The target is a ribosomal subunit interface protein from Spirochaetales.

Target sequence: MRTDIKAVHFDLKDPTKEYLEKKFRKISYGERFIEDLHLTLTKENTSFTAEVNVHTHWGELFHLKEEAKDLVEAIDKLFDKLDYKIAKEKSKIQDHHVEKPEKE

Starting nanobody, numbered sequentially along its chain: DVQLVESGGGLVNPGGSLRLSCAASGRTFFIGAMGWFRQAPGKEREFVVAISFLGRTKDAVSLEGRFTISRDNAKNTVYLQINSLRPEDTAVYYCASEKPGGPPLGANNPDYAYWGQGTLVTVSS

Folding the sequences together gives this model.
């Protein structure tokens, strides 16, 4: 899994980096299905936006976005969605693979 | 499995600089910490520096900041910049990948699961 993390209109400090690393570990089960992951965190006037673009190794592309008053809350909401989406995409591939037994 | 390959070792003069590279490859990309260790002749393998997935670092205090680690996650590559080289820096330098479930930025050999073959750095006396 190749990754890029971008912070826009603020600086990403070590406590937040450590928190993000914990979040990434929770989705590490999906790393072999993900080719590229681009995370963007943006400070707005009264809120934070967290968004991610993911390319799977089978060619799927998806984008998720969350907004909250607090950066940690925006990260939490985004990673909950991301976890669900990765699990759903993995399940689709496993179901399709099971329908092709010659590769099992 | 993660495969680690170090490069960039060689013979250098005292006071010189050297940049080591560690290319990570395999079936899965590991999002854990990466570290550099070294082993001088007749000594135990010792911690040099480590870097987390998002670039937090920890270094051995005795090395006085002469060793700088960096990471390019897009290339799955970790670098070690060694400055102000001294003859006591002569060693085989090893790249290592964090053990699953281990402490973040571990400084001990058992904190790491995957190791490269090493690259020799020789500082002339």
């Amino acid at each position: 899994m190749r990754t890029d993390i971008k912070a826009v209109h603020f600086d990403l400090k070590d406590p937040t980096k450590e928190y993000l690393e914990k979040k990434f570990r929770k989705i590490s089960y999906g790393e072999r299905f993900i080719e590229d992951l681009h995370l963007t965190l943006t400070k707005e006037n009264t809120s934070f936006t967290a968004e991610v673009n993911v390319h799977t190794h089978w060619g799927e592309l998806f984008h998720l976005k969350e907004e909250a008053k607090d950066l940690v809350e925006a990260i939490d909401k985004l990673f909950d969605k991301l976890d669900y989406k990765i699990a759903k995409e993995k399940s689709k591939i496993q179901d399709h693979h099971v329908e092709k037994p010659e590769k099992e | 499995d993660v495969q680690l390959v170090e490069s960039g070792g060689g013979l250098v003069n005292p006071g010189g600089s050297l940049r080591l590279s560690c290319a990570a490859s395999g079936r899965t990309f590991f999002i854990g910490a990466m570290g550099w260790f070294r082993q001088a002749p007749g000594k135990e393998r010792e911690f040099v520096v480590a870097i987390s997935f998002l670039g937090r670092t920890k270094d051995a205090v005795s090395l006085e900041g002469r060793f700088t680690i960096s990471r390019d996650n897009a290339k799955n590559t970790v670098y070690l910049q060694i400055n102000s080289l001294r003859p006591e820096d002569t060693a085989v330098y090893y790249c290592a990948s964090e053990k699953p479930g281990g402490p973040p930025l571990g400084a001990n050999n058992p904190d790491y699961a995957y190791w490269g073959q090493g690259t020799l750095v020789t500082v002339s006396s």

Every structure and binding outcome here is a computed prediction rather than a measurement.

We begin with Thr28Val/Phe30Leu/Ile31Asp/Ser52His in the nanobody. Ile31 rests on target Phe24, Ser52 hydrogen-bonds to target Glu21, and the others make no lasting contact. Predicted binding is much weaker, and no reliable complex emerges. Charge against an aromatic ring, or bulk replacing a small hydrogen-bond donor, could be responsible.

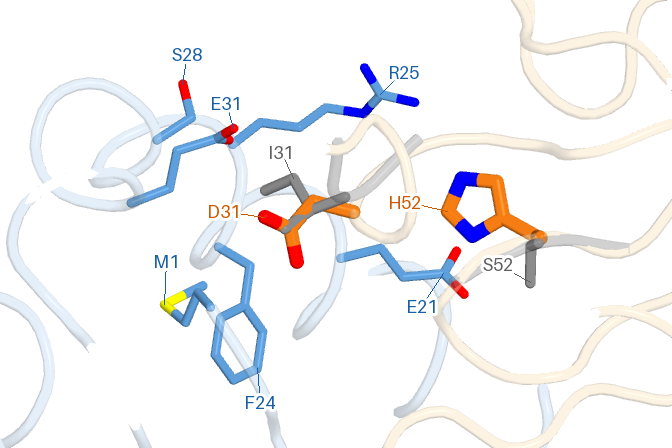
Ile31Asp/Ser52His overlaid on the earlier pose near target Glu21 and Phe24, with old side chains gray, new ones orange and target residues blue. These views use one predicted model apiece and draw its polar contacts as dashes; the text goes by what most predictions agree on, which may be fewer bonds.

Round two tries Phe29Tyr/Phe53Val/Leu54Phe/Glu98Tyr. Phe29 touches target Met1, Phe53 meets target Thr3 and Phe24, and Glu98 pairs with target Arg25. Leu54 nestles among target Ile5, Lys17, Leu20 and Glu21. The variant ranks far lower, without a dependable pose. Swapping large and small side chains in CDR2 may spoil the fit.

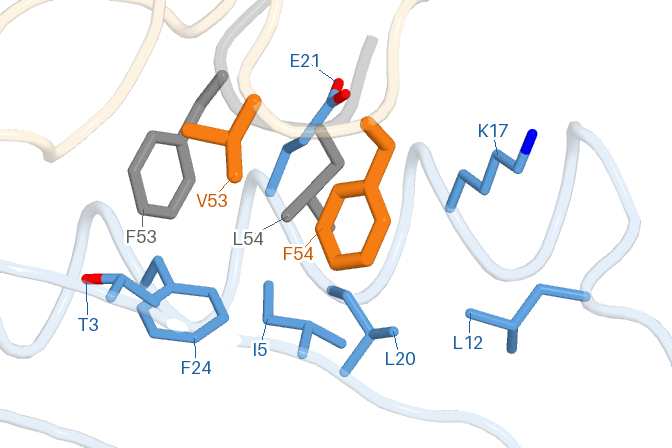
Leu54Phe/Phe53Val near target Thr3, Ile5, Leu20 and Phe24.

Leu54His/Glu98Asp alters that same nestled leucine and the partner of target Arg25. It is expected to reduce affinity sharply, and its placement is uncertain. Polar histidine probably suits the hydrocarbon surroundings poorly, though the shorter acid may contribute.

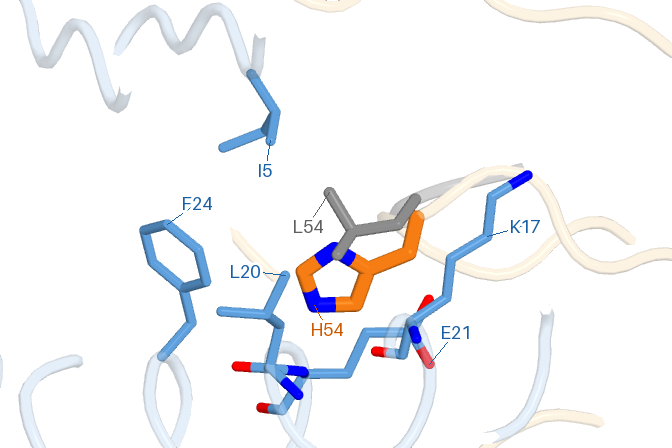
Leu54His overlaid on the earlier pose among target Ile5, Lys17, Leu20 and Glu21.

Next comes Phe29Leu/Phe53Val/Leu54Asp/Gly55Val, covering the contact with target Met1, the hydrophobic CDR2 pair, and a glycine that grazes target Glu21. This is far inferior by the score, with no trustworthy geometry. Aspartate would put charge into a greasy patch beside another acid, one plausible cause among several.

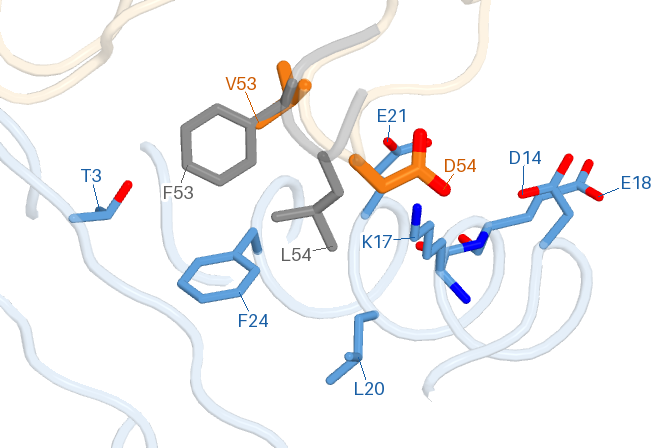
Leu54Asp/Phe53Val overlaid on the earlier pose near target Leu20, Glu21 and Phe24.

Round five is Ile31Phe/Arg56Tyr. Ile31 leans on target Phe24, while Arg56 lies along the target helix at Asp14, Lys17 and Glu18 and forms a salt bridge with Glu21. The variant is expected to be a much weaker binder and finds no convincing pose. Tyrosine cannot supply the charge, and phenylalanine may be too bulky.

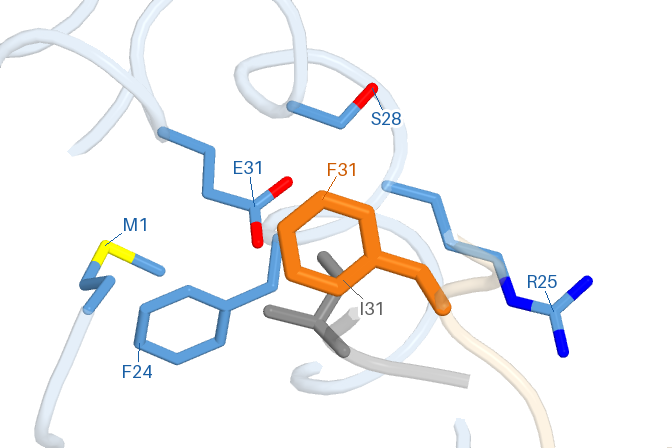
Ile31Phe near target Met1, Phe24 and Ser28.

Ile31Thr/Arg56Asn puts small polar residues at those same contacts. Predicted binding is again far weaker, and the arrangement is unresolved. Both attempts remove a positive charge from an acidic surface, a likely shared cost.

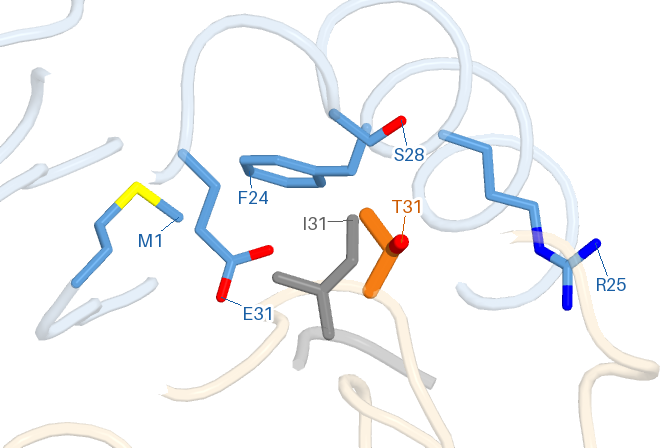
Ile31Thr near target Met1, Phe24 and Ser28.

Phe30Ile/Arg56Ser changes the salt-bridging arginine together with a residue lacking steady contacts. It ranks lower. Ser56 makes no lasting contact, and Phe29 leaves target Met1. The Ile30 backbone hydrogen-bonds to target Glu31, and Ile31 gains target Met1 and Glu31, but this apparently cannot compensate. The starting nanobody remains the best design so far.

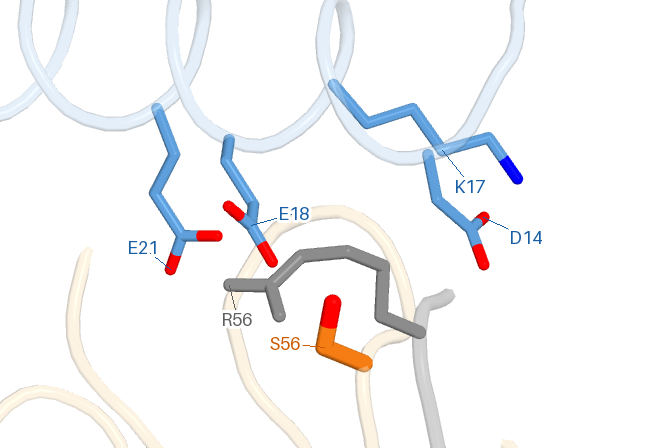
Arg56Ser beside target Asp14, Lys17, Glu18 and Glu21.

Round eight brings Phe30Gly/Gly32Arg to CDR1, where Phe30 has no steady partner and Gly32 brushes target Arg25. The pair is expected to enhance affinity and is carried forward. Both new residues lightly touch target Glu31, and Phe53 gains target Glu21, while Phe29 loses target Met1. Glycine may let the loop resettle, with arginine near a complementary charge.

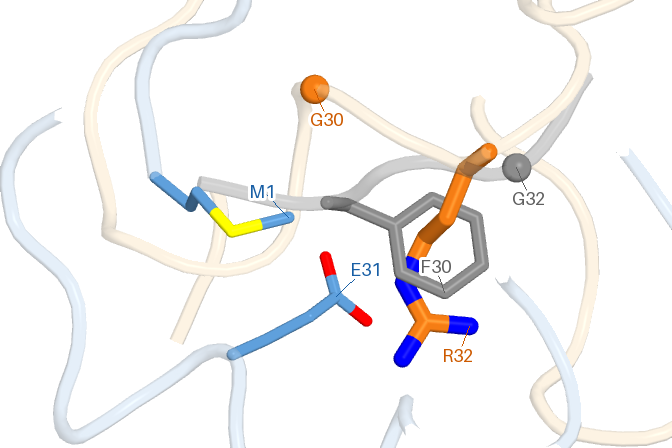
Phe30Gly/Gly32Arg near target Met1 and Glu31, with the old binder overlaid on the new pose.

On that background we try Thr28His/Arg56His. Thr28 skims target Met1, and Arg56 still bridges to target Glu21. The result is far inferior by the score. His28 only grazes target Met1 and Arg2. His56 keeps target Lys17 and Glu18 but loses Asp14 and the salt bridge, presumably being too short and mostly uncharged.

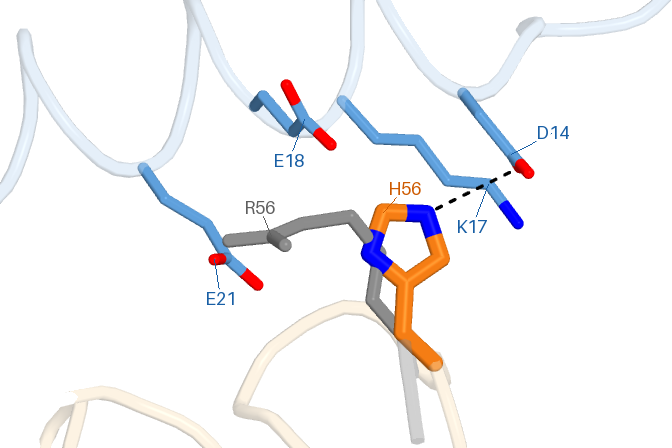
Arg56His beside target Asp14, Lys17, Glu18 and Glu21.

Ser52Thr/Asn109Pro replaces a hydrogen-bond donor to target Glu21 and a CDR3 residue without steady contacts. Predicted binding is essentially unchanged, so neither substitution is kept. Thr52 preserves the bond and adds packing, while the Leu54 backbone loses its own bond to that glutamate, perhaps an even trade.

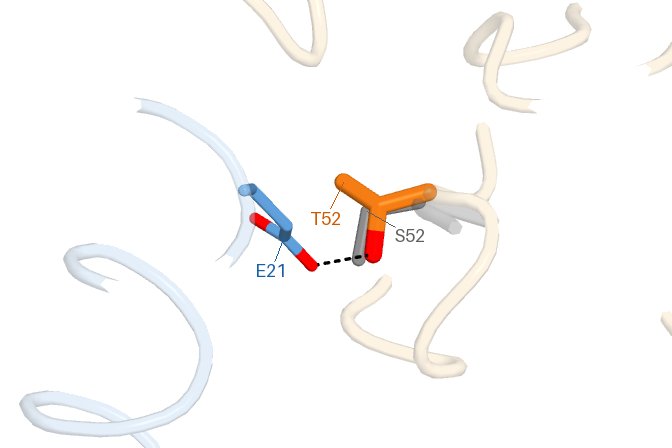
Ser52Thr beside target Glu21.

Thr28Phe/Ser52Gly revisits the light touch on target Met1 and the hydroxyl bonded to target Glu21. It is expected to reduce affinity greatly. Phe28 settles against target Glu31 and Ile31 gains target Met1, but Gly52 scarcely reaches Glu21. The missing hydroxyl is a likely cost, although the new ring could also disturb CDR1.

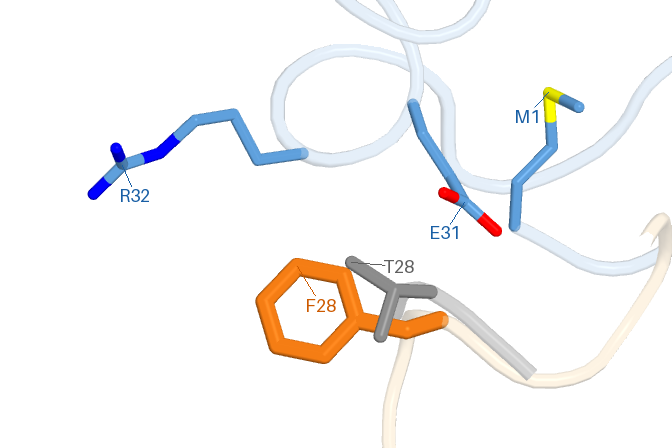
Thr28Phe near target Met1, Glu31 and Arg32.

Round twelve combines Arg27Gln/Arg32Tyr/Phe53Asp/Pro104Gln. Arg27 has no steady partner, Arg32 and Pro104 brush target Glu31 and Arg25 respectively, and Phe53 covers target Thr3, Ile5, Glu21 and Phe24. The variant ranks far lower, with no credible pose. Trading that ring for an acid probably sacrifices packing and repels Glu21.

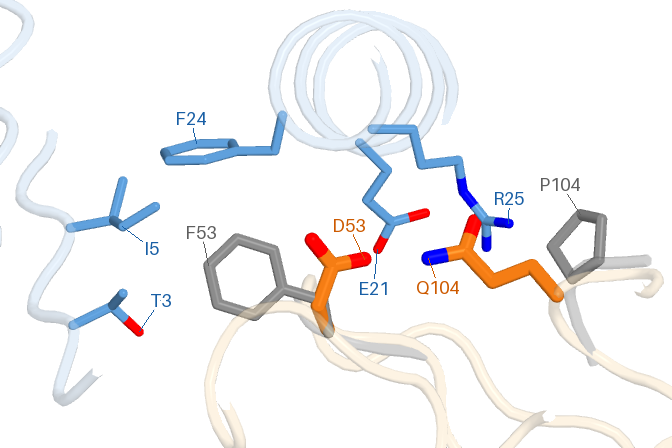
Phe53Asp/Pro104Gln overlaid on the earlier pose near target Thr3, Glu21, Phe24 and Arg25.

Arg56Ile/Pro104Gly changes the arginine on the acidic helix and the proline grazing target Arg25. Predicted binding is weaker. Gly104 keeps that faint touch, and Ile56 packs against target Lys17 and Glu18 but loses Asp14 and the salt bridge. Packing alone seems insufficient here.

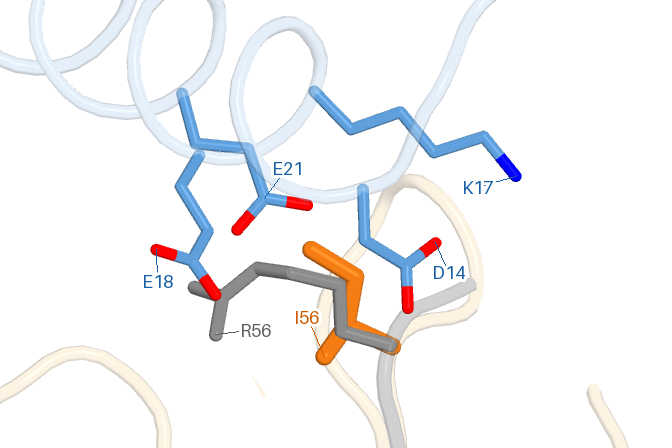
Arg56Ile beside target Asp14, Lys17, Glu18 and Glu21.

Now consider Ala33Thr/Ser52Thr/Lys99Pro/Asn109Pro, where only Ser52, bonded to target Glu21, has a steady contact. This is expected to be a stronger binder and becomes the best design so far. Thr52 again bonds and packs with Glu21, while the Leu54 backbone bond to it and the Glu98 bridge to target Arg25 disappear. Since Ser52Thr/Asn109Pro alone was neutral, Thr33 or Pro99 seems to matter. Neither contacts the target steadily, so they may act through loop shape.

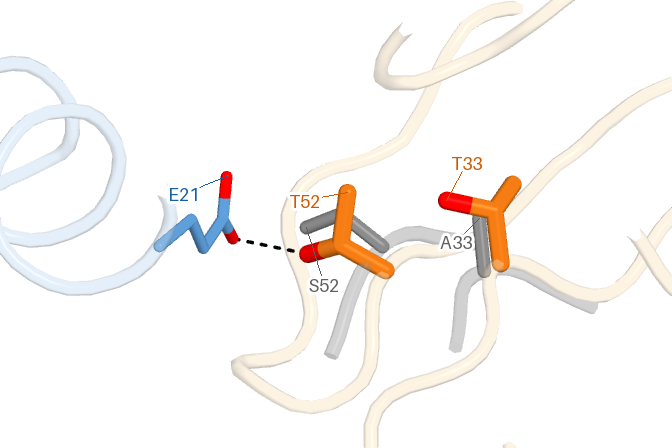
Ser52Thr/Ala33Thr, with target Glu21.

Round fifteen tests Phe29Tyr/Ile31Leu/Arg32Ile/Leu54Gln. Phe29 has no steady contact, Ile31 now lies against target Phe24 and Ser28, Arg32 forms a salt bridge with target Glu31, and Leu54 fills its usual patch. Predicted binding is far weaker, and no pose is reliable. Removing the charge pair and making position 54 polar could both hurt.

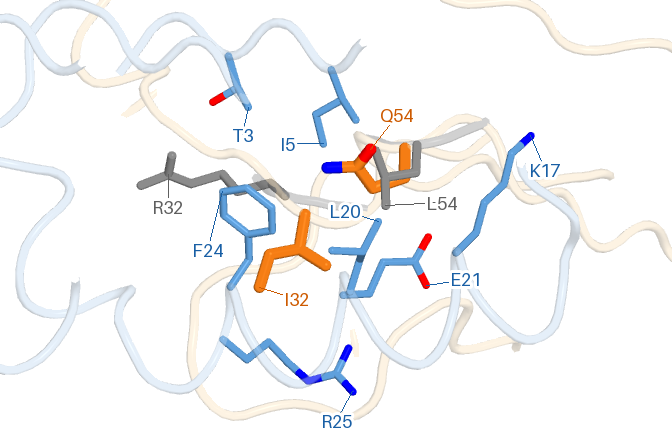
Leu54Gln/Arg32Ile overlaid on the earlier pose near target Ile5, Leu20, Glu21 and Arg25.

Ile31Thr/Pro110Arg changes the isoleucine on target Phe24 and Ser28, plus a proline without lasting contacts. It is inferior by the score. Thr31 keeps Phe24 and hydrogen-bonds to target Glu31, and Arg110 finds no partner. The Ser28 contact and the binder's Arg32 salt bridge are lost, apparently outweighing bonds gained from Leu54 to target Glu21 and from Glu98 and Gly102 to target Arg25.

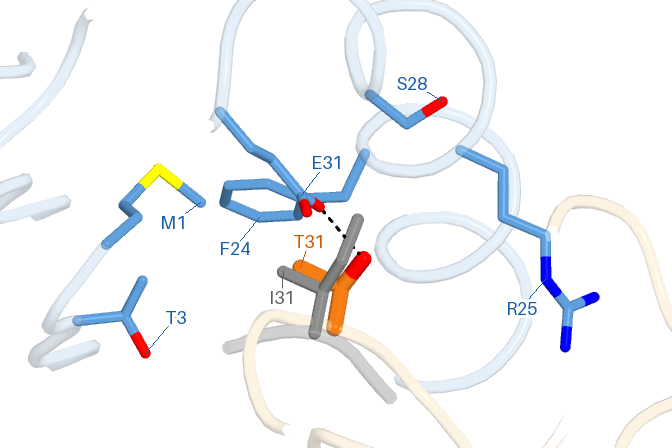
Ile31Thr near target Phe24, Ser28 and Glu31.

Phe29Leu/Glu98Gln replaces two residues that by now have no steady target contact. The variant ranks higher and is kept. Neither new side chain engages the target, but Pro100 now meets target Glu31 and the Gly101 backbone hydrogen-bonds to target Arg25. The benefit may be indirect, through a repositioned CDR3.

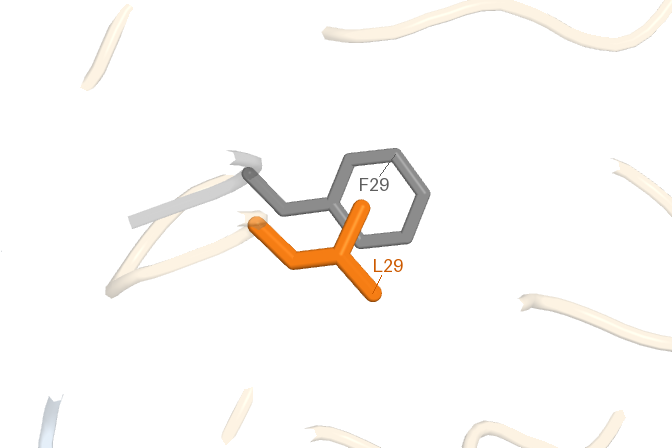
Phe29Leu, with no target residue close enough to be drawn.

That design is the best overall, with a confidently modelled interface and predicted binding far stronger than at the start. It carries Phe29Leu/Phe30Gly/Gly32Arg/Ala33Thr/Ser52Thr/Glu98Gln/Lys99Pro/Asn109Pro.

Final sequence: DVQLVESGGGLVNPGGSLRLSCAASGRTLGIRTMGWFRQAPGKEREFVVAITFLGRTKDAVSLEGRFTISRDNAKNTVYLQINSLRPEDTAVYYCASQPPGGPPLGANPPDYAYWGQGTLVTVSS

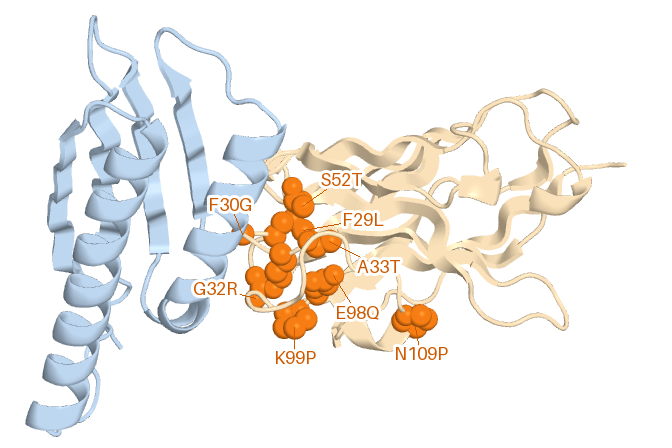
The final complex, with the target pale blue, the binder pale orange and side chains that differ from the start as orange spheres.

So what do the predictions favor? They favor a hydrophobic center, with binder Ile31 and Phe53 against target Thr3 and Phe24, and Leu54 among target Ile5, Lys17, Leu20 and Glu21. Around it, they favor partners for the target's acids: a small hydroxyl at binder position 52 and a long, positive Arg56 for Glu21, and Arg32 for Glu31. At the edges, binder Thr28 holds target Met1 and Arg2, and the CDR3 backbone meets target Arg25, where a salt bridge appears dispensable.

Substitutions always came in groups, so individual roles remain inferences. Still, the predictions argue against putting polar or acidic residues in the hydrophobic center, reshaping its side chains, or giving up Arg56. They favor keeping those anchors and varying the neighboring loop positions that make little contact themselves.